# Design review: a minibinder against a Sphingomonadaceae HTH protein

The target is a DNA binding HTH domain-containing protein from Sphingomonadaceae, possibly a single domain of it.

Target sequence: MAQGAAISVEDLAFATGETAPITLPPANTTLEEEVTALERRRILEALERNGHNHTHTARDLGLSRVGLLKKVDRMGLR

Starting minibinder, 87 residues: SMVERNADWVIRELRREGVIASYSPREVRELRAFVEYVIESMVERRGISPERAGRMVLSKVVGFAREHGTEFESIMNFLERVLARVQ

Folding the sequences together gives this model.
């Protein structure tokens, strides 16, 4: 798991001169896989930011509590 | 669907038991969605029939409410623990 942010975040990091993870275009990565990786990252960040309180995390992400839990379960984040 | 019908049944029974008497319509909708997810998980992960899963969820929530009270967040937190054990 050494990869940095999704393509758009990498573009921003590169354009601003910030230190970005070394990122090569993933071979075989589909759009669906890239969207899923972004979603996973956002959920993990929000969980950490909210002390893993699912109600606050869901609100933060604009999801229902059940909606958040379904995504967490599907992604194996529990 | 069978999962949806049993979630509806659980909500009706919780109302009859007085567990959700003070809940707002929004709280009832959220509770119903969560109950449905727990039943769905029991069916998918444990092979339990939707009818049996509904009865189990009802029994667990009524039991919790009688011991710990009917506050919405407490019931939702309890159901989250039930869900974690199913998975």
């Amino acid at each position: 798991m050494a990869q940095g942010a999704a393509i758009s975040v990498e573009d921003l990091a590169f354009a601003t001169g910030e230190t970005a993870p070394i990122t090569l275009p993933p071979a075989n990565t589909t759009l669906e896989e890239e969207v899923t990786a972004l979603e996973r990252r956002r959920i993990l960040e929000a969980l950490e930011r909210n002390g893993h309180n699912h109600t606050h995390t869901a609100r933060d992400l604009g999801l229902s509590r059940v909606g958040l839990l379904k995504k967490v379960d599907r992604m194996g984040l529990r | 669907s069978m999962v949806e019908r049993n979630a509806d049944w659980v909500i009706r029974e919780l109302r009859r038991e007085g567990v959700i008497a003070s809940y707002s319509p929004r709280e009832v909708r959220e509770l119903r969605a969560f109950v449905e997810y727990v039943i769905e998980s029991m069916v998918e992960r444990r092979g339990i029939s939707p009818e049996r899963a509904g009865r189990m969820v009802l029994s667990k929530v009524v039991g919790f409410a009688r011991e710990h009270g009917t506050e919405f967040e407490s019931i939702m937190n309890f159901l989250e623990r039930v869900l974690a054990r199913v998975q």

The site is mostly helical. Target Val66, Leu69 and Val72 offer a nonpolar surface among the polar and charged His54, Thr55, Arg59, Arg65, Lys70 and Asp73, with Arg78 in a terminal loop.

From helix 2 of the starting binder, Phe34 rests against target Arg65, Val66 and Leu69, while Tyr37 meets Val66 and Lys70 and hydrogen-bonds to Asp73. From helix 4, binder Glu73, Met76, Asn77 and Glu80 all engage target Arg65. The binder's last residue, Gln87, sits in a loop beside target Asp73 and Arg78.

All structures here are computed, and every effect on binding is a prediction rather than a measurement. Each mutant is compared with its parent, the best design up to that point.

## p.Met76Gly + p.Gln87Arg

This mutant is expected to bind about as well as the parent, which is retained. Gly76 trades methionine's packing against target Arg65 for a backbone hydrogen bond. Arg87 replaces glutamine's hydrogen bonds with packing and a salt bridge to target Asp73, but brings positive charge near target Arg78. Binder Glu30 also gains contact with target Ser64. The gains and costs may cancel.

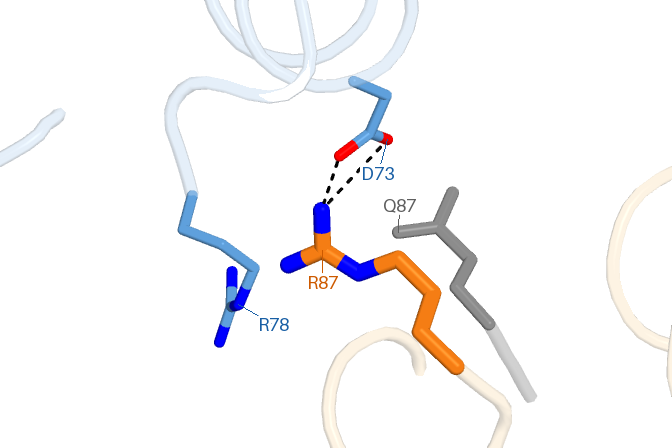
The p.Gln87Arg site, with the old side chain in gray, the new one in orange, and target Asp73 and Arg78 in blue. These views use one predicted model apiece and draw its polar contacts as dashes; only those that persist from model to model count as bonds in the text.

## p.Glu40Gln + p.Glu80Asp + p.Leu83Met

A far weaker binder is expected, and no reliable bound arrangement emerges. In the parent, Glu80 hydrogen-bonds to target His54, lies against Leu69 and pairs with Arg65, partners that a shorter aspartate may struggle to reach. Binder Glu40 has no lasting contact and Leu83 only grazes the target, though neither mutation can be ruled out as a cause.

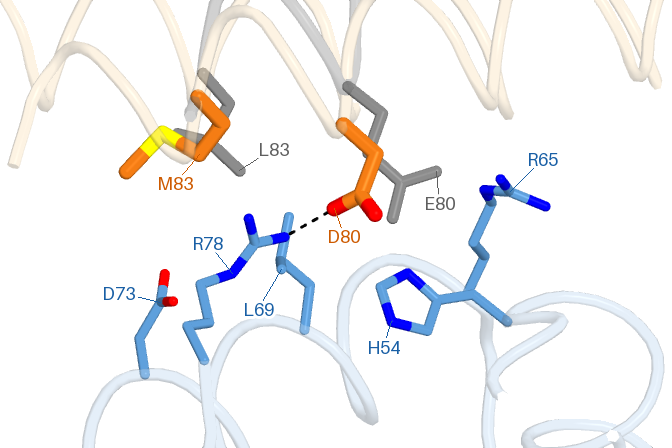
The p.Glu80Asp + p.Leu83Met sites with target His54, Arg65, Leu69, Asp73 and Arg78.

## p.Phe34Leu + p.Gln87Trp

This mutant is expected to be a stronger binder and becomes the parent. Trp87 exchanges glutamine's hydrogen bonds for packing against target Leu69, Asp73 and Arg78. The smaller Leu34 keeps only target Val66, and binder Asn77 loses its hydrogen bond to Arg65. The broad indole ring plausibly buries enough surface to outweigh those losses, but neither mutation is tested alone.

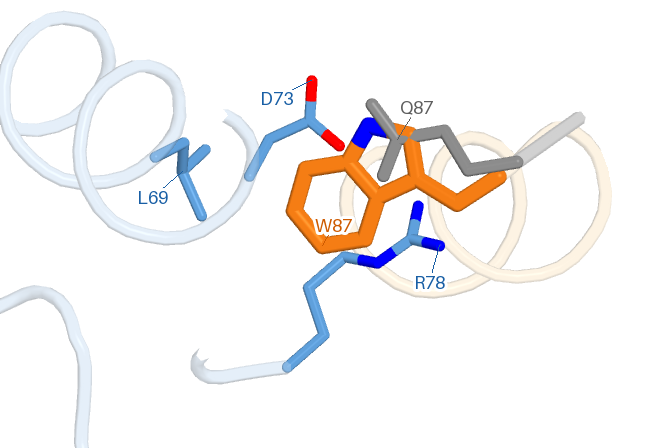
The p.Gln87Trp site beside target Leu69, Asp73 and Arg78.

## p.Ala33Leu + p.Leu34Glu + p.Glu80Leu

Together these are expected to give a much weaker binder, whose position on the target is uncertain. The parent's Ala33 and Leu34 both touch target Val66, so added bulk could crowd that valine, and a carboxylate would be costly to bury against it. Leu80 also cannot make glutamate's polar bonds to target His54 and Arg65.

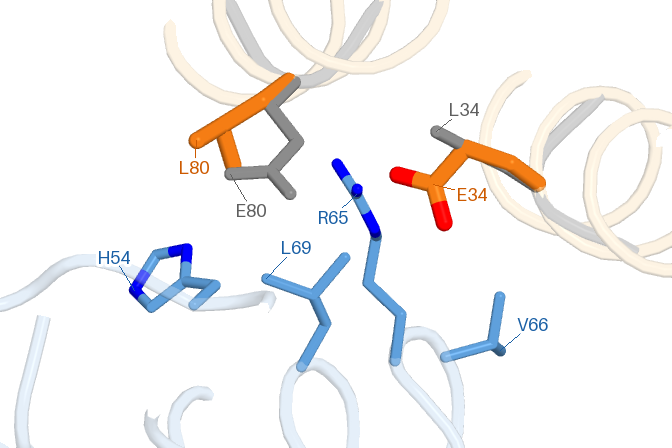
The p.Leu34Glu + p.Glu80Leu sites, overlaid on the parent's pose, with target His54, Arg65, Val66 and Leu69.

## p.Tyr37Arg + p.Arg45Gln + p.Glu73Asn

Predicted binding falls sharply, with no dependable model of the complex. Arginine puts a positive charge where the parent's Tyr37 covers target Val66, Leu69 and Lys70. The other mutations remove the charges behind salt bridges, from Arg45 on binder helix 2 to target Asp73 and from binder Glu73 to target Arg65. Any of these could contribute.

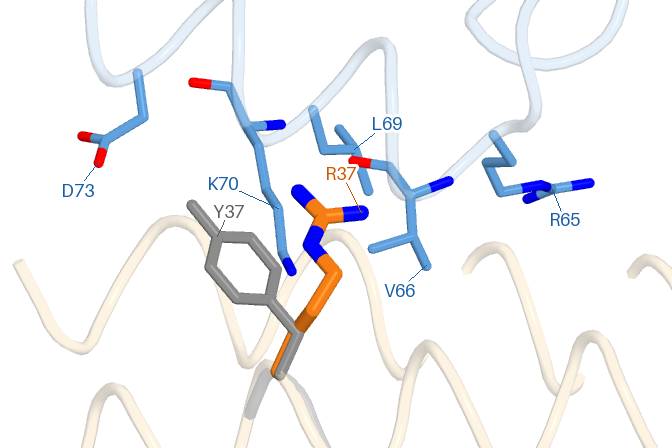
The p.Tyr37Arg site, overlaid on the parent's pose, with target Arg65, Val66, Leu69, Lys70 and Asp73.

## p.Tyr37Met + p.Glu73Leu

The expectation here is a weaker binder. Met37 keeps target Leu69 and Lys70 but loses Val66. Binder Leu73 only brushes target Arg65, giving up glutamate's salt bridge to it and hydrogen bond to Thr55. Binder Asn77 regains its bond to Arg65, apparently too little to compensate.

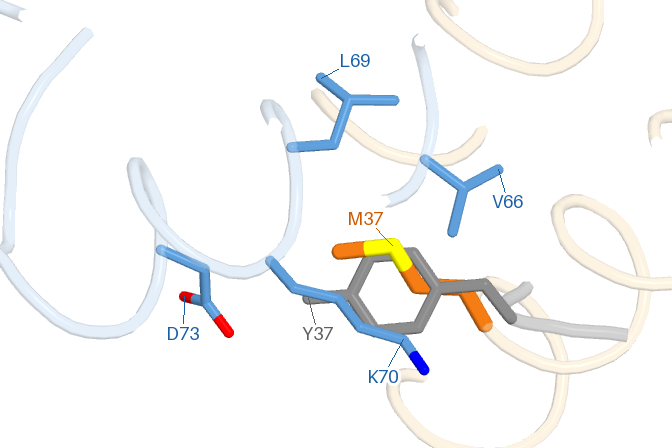
The p.Tyr37Met site with target Val66, Leu69, Lys70 and Asp73.

## p.Ser41Ile + p.Glu80Leu + p.Ala84Ser

This mutant is expected to be a far stronger binder, and all three mutations carry forward. Leu80 gives up glutamate's contacts with target His54 and Arg65 but stays against Leu69. Ile41 on helix 2 now grazes target Asp73, while position 84 on helix 4 still has no stable contact. Elsewhere, binder Trp87 extends onto target His54 and Val72, binder Glu30 pairs with Arg65, and binder Glu73 loses its bond to Thr55.

Leucine may suit the nonpolar surroundings of Leu69 while Glu30 takes over the charge pairing. However, p.Glu80Leu also appears in the unfavorable combination with p.Ala33Leu + p.Leu34Glu, so context matters and the gain belongs to the whole set.

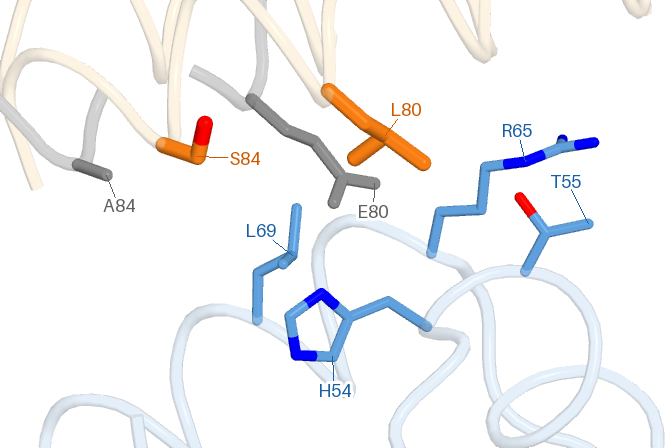
The p.Glu80Leu + p.Ala84Ser sites with target His54, Thr55, Arg65 and Leu69.

## p.Leu34Ile + p.Tyr37His

Against the new parent, this is expected to be a far weaker binder, and its docking is unresolved. Isoleucine branches closer to the backbone than leucine and may fit target Val66 poorly. Histidine, smaller than tyrosine, probably cannot both cover target Val66, Leu69 and Lys70 and reach Asp73 for the hydrogen bond this parent makes.

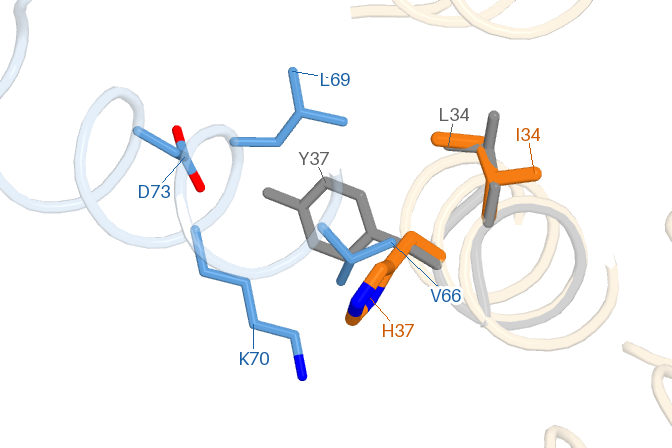
The p.Leu34Ile + p.Tyr37His sites, overlaid on the parent's pose, with target Val66, Leu69, Lys70 and Asp73.

## p.Leu34Phe + p.Trp87Glu

Much weaker binding is expected, without a trustworthy placement. Glu87 removes the ring spanning target His54, Leu69, Val72, Asp73 and Arg78, and could repel Asp73. Phenylalanine at binder position 34 already sits against target Val66 in the starting design, making tryptophan's loss the likelier cause.

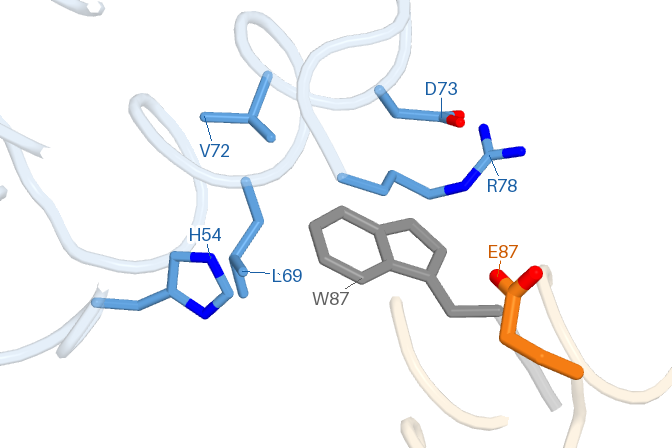
The p.Trp87Glu site, overlaid on the parent's pose, with target His54, Leu69, Val72, Asp73 and Arg78.

## p.Glu30Arg + p.Arg45Ser

This pair is expected to make a far weaker binder, with no clear binding mode. On helix 2, Arg30 reverses the charge that pairs with target Arg65, and Ser45 cannot form the salt bridge to target Asp73. Relieving the like-charge approach of binder Arg45 to target Arg78 does not appear to offset these changes.

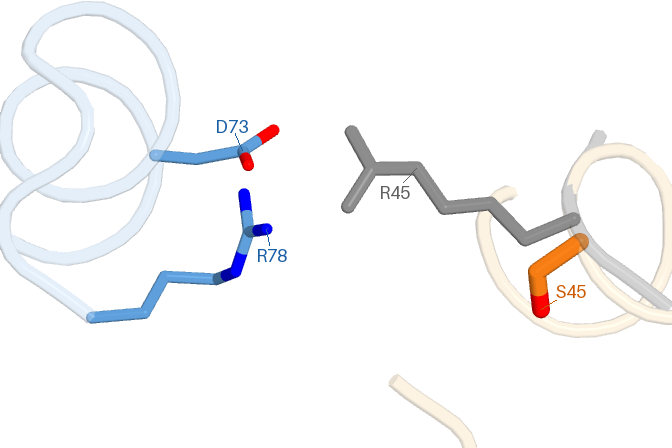
The p.Arg45Ser site, overlaid on the parent's pose, with target Asp73 and Arg78.

## p.Arg45Lys + p.Trp87Gln

The mutant is expected to be a much weaker binder. Lys45 keeps the charge but loses the salt bridge to target Asp73, perhaps for lack of arginine's reach. Gln87 hydrogen-bonds to target Asp73 and Arg78 in place of tryptophan's broad packing. Binder Tyr37 gains packing against Asp73 but leaves Val66, and binder Leu80 leaves Leu69, suggesting a looser nonpolar core.

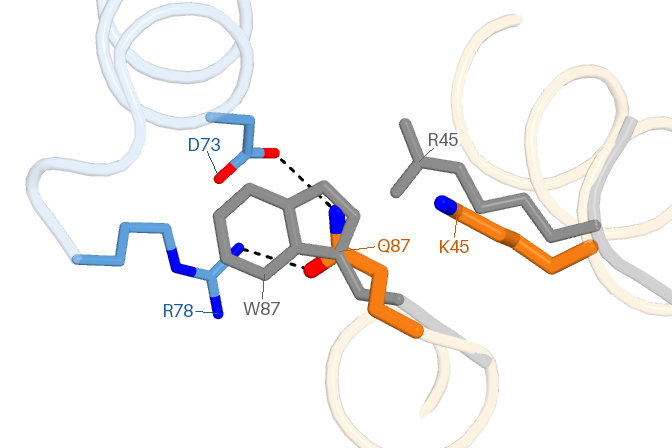
The p.Arg45Lys + p.Trp87Gln sites with target Asp73 and Arg78, the parent overlaid on the mutant's pose.

## p.Tyr37Phe + p.Leu80Phe

A large drop in binding is predicted. Phe37 touches target Leu69, Lys70 and Asp73, but loses Val66 and lacks the hydroxyl that bonds to Asp73. Phe80 keeps target Leu69 and adds Arg65, while binder Met76 loses its contact with that arginine, possibly displaced by the larger ring.

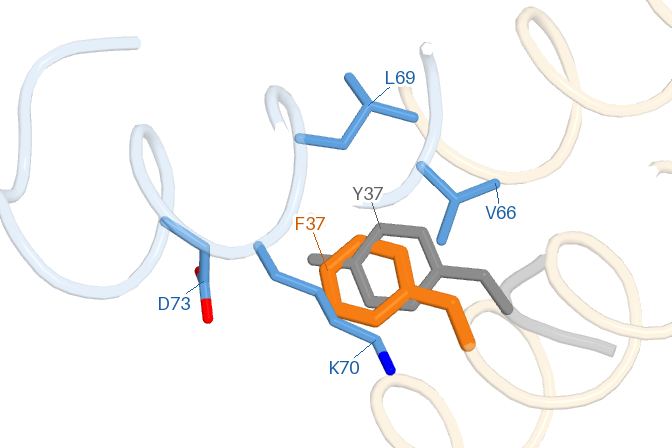
The p.Tyr37Phe site with target Val66, Leu69, Lys70 and Asp73.

## p.Ala33Lys + p.Tyr37Phe

This mutant is expected to be a weaker binder. Lys33 touches target Val66 as alanine does, and binder Trp87 gains a hydrogen bond to target Asp73. Phe37 again loses both Val66 and its own bond to Asp73. The repeated pattern suggests that tyrosine's hydroxyl helps position the ring, although both phenylalanine mutants carry a second change.

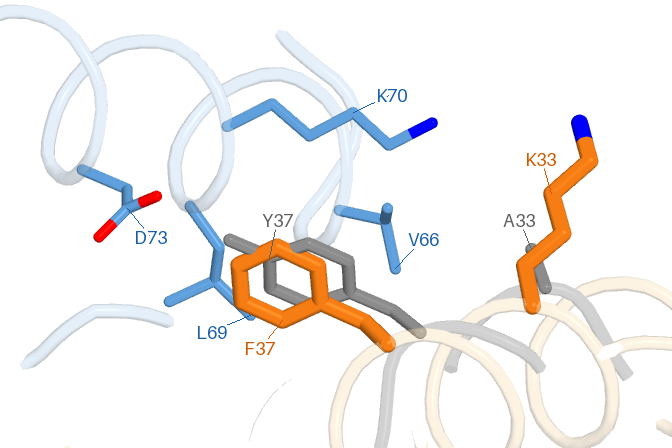
The p.Ala33Lys + p.Tyr37Phe sites with target Val66, Leu69, Lys70 and Asp73.

## p.Ala33Ile + p.Trp87Gln

A far weaker binder is expected, and it sits differently on the target. Ile33 meets target Glu34 instead of Val66, and Gln87 holds none of tryptophan's contacts. Losing the terminal anchor while adding bulk near Val66 may disfavor the parent's arrangement.

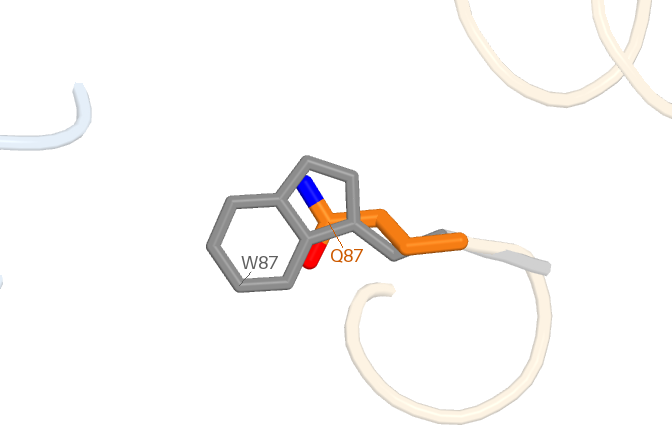
The p.Trp87Gln site, with the parent overlaid on the mutant's pose and no target residue near enough to draw.

## p.Leu34Arg + p.Trp87Tyr

Binding is expected to be far weaker, and the complex cannot be modeled with confidence. Arg34 puts a charge where leucine meets the nonpolar target Val66. Tyr87 remains aromatic but may cover less of the surface between target His54 and Arg78. Their effects cannot be separated.

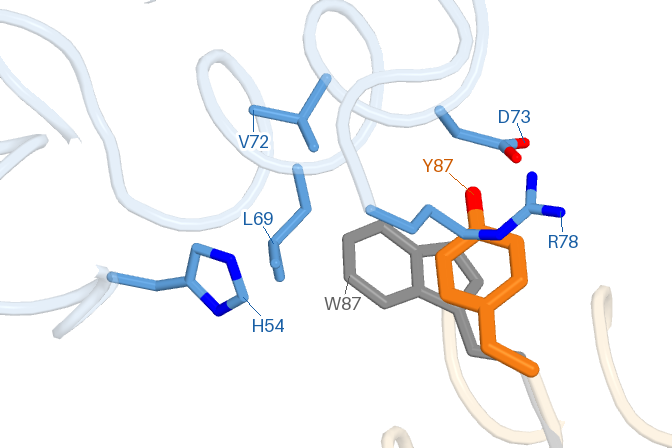
The p.Trp87Tyr site, overlaid on the parent's pose, with target His54, Leu69, Val72, Asp73 and Arg78.

## p.Tyr37Lys + p.Arg45Gln + p.Asn77Gly

This combination is expected to yield a much weaker binder with no settled placement. Lys37 replaces the ring with a positive charge near target Lys70, and Gln45 lacks the charge to pair with target Asp73. Gly77 removes the side chain that hydrogen-bonds to target Thr55 in this parent, and may also destabilize helix 4.

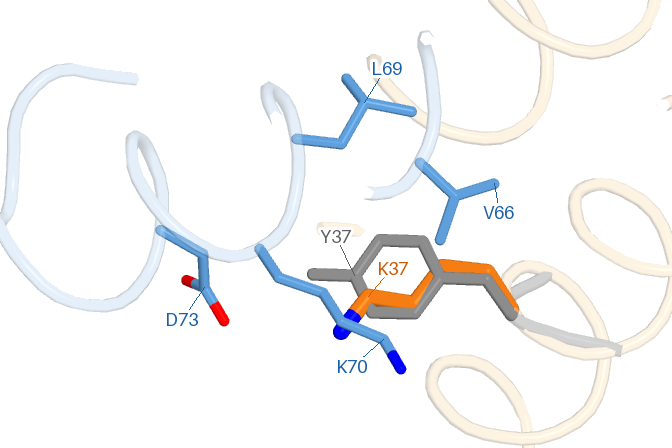
The p.Tyr37Lys site, overlaid on the parent's pose, with target Val66, Leu69, Lys70 and Asp73.

## p.Glu73Asp + p.Met76Tyr

The prediction is a far weaker binder. Aspartate at binder position 73 loses glutamate's salt bridge to target Arg65, probably because it is one methylene shorter. Tyr76 lies against Arg65 as methionine does, so the contacts reveal no cost there, though its bulk could matter.

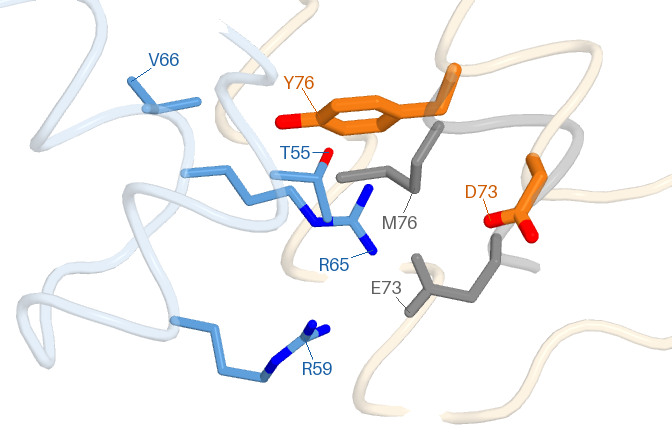
The p.Glu73Asp + p.Met76Tyr sites with target Thr55, Arg59, Arg65 and Val66.

## p.Ala33Ile + p.Leu34Gly + p.Arg45Lys

This mutant is expected to be a far weaker binder, with contacts too uncertain to describe. Ile33 adds bulk beside target Val66, while Gly34 removes a side chain that covers it and may loosen helix 2. Lys45 may again fail to reach target Asp73.

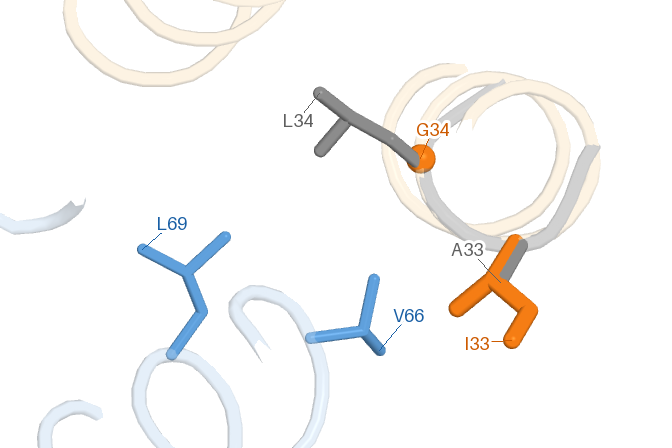
The p.Ala33Ile + p.Leu34Gly sites, overlaid on the parent's pose, with target Val66 and Leu69.

## Final design: p.Phe34Leu + p.Ser41Ile + p.Glu80Leu + p.Ala84Ser + p.Gln87Trp

The best design has a confidently modeled interface and is expected to be a far stronger binder than the starting one.

Final sequence: SMVERNADWVIRELRREGVIASYSPREVRELRALVEYVIEIMVERRGISPERAGRMVLSKVVGFAREHGTEFESIMNFLLRVLSRVW

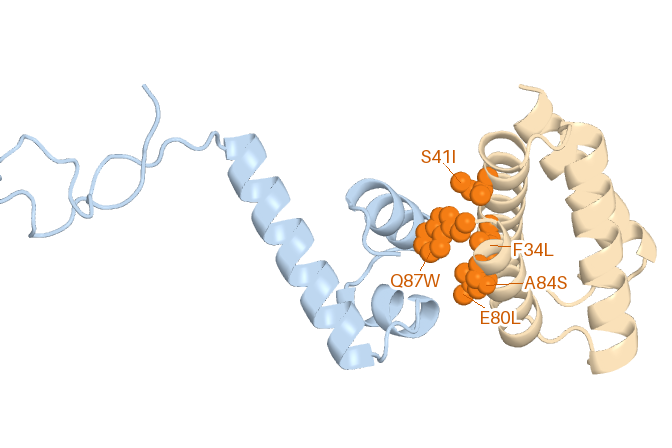
The whole final complex, with the target in pale blue, the binder in pale orange and side chains that differ from the start as orange spheres.

## What this target wants from a binder

The predictions favor closely fitted nonpolar cover over target Val66, Leu69 and Val72. On the binder, that means a small Ala33 and Leu34 at Val66, Leu80 and Leu83 at Leu69, and two aromatic anchors. Tyr37 spans target Val66, Leu69 and Lys70 while hydrogen-bonding to Asp73. Trp87 covers target His54, Leu69, Val72, Asp73 and Arg78, with a backbone hydrogen bond to Arg78.

Around this core, they favor long side chains of complementary charge: binder Glu30 and Glu73 for target Arg65, and binder Arg45 for target Asp73. Binder Met76 adds packing against Arg65, and Asn77 a hydrogen bond to target Thr55.

They disfavor charge or glycine at binder position 34, replacing Tyr37 or Trp87, and shortening, neutralizing or reversing those salt-bridging residues. Extra bulk at positions 33, 76 and 80 is also suspect. Because every mutant combines several mutations, these preferences remain inferences, best supported where a pattern repeats, as at Tyr37, Arg45 and Trp87.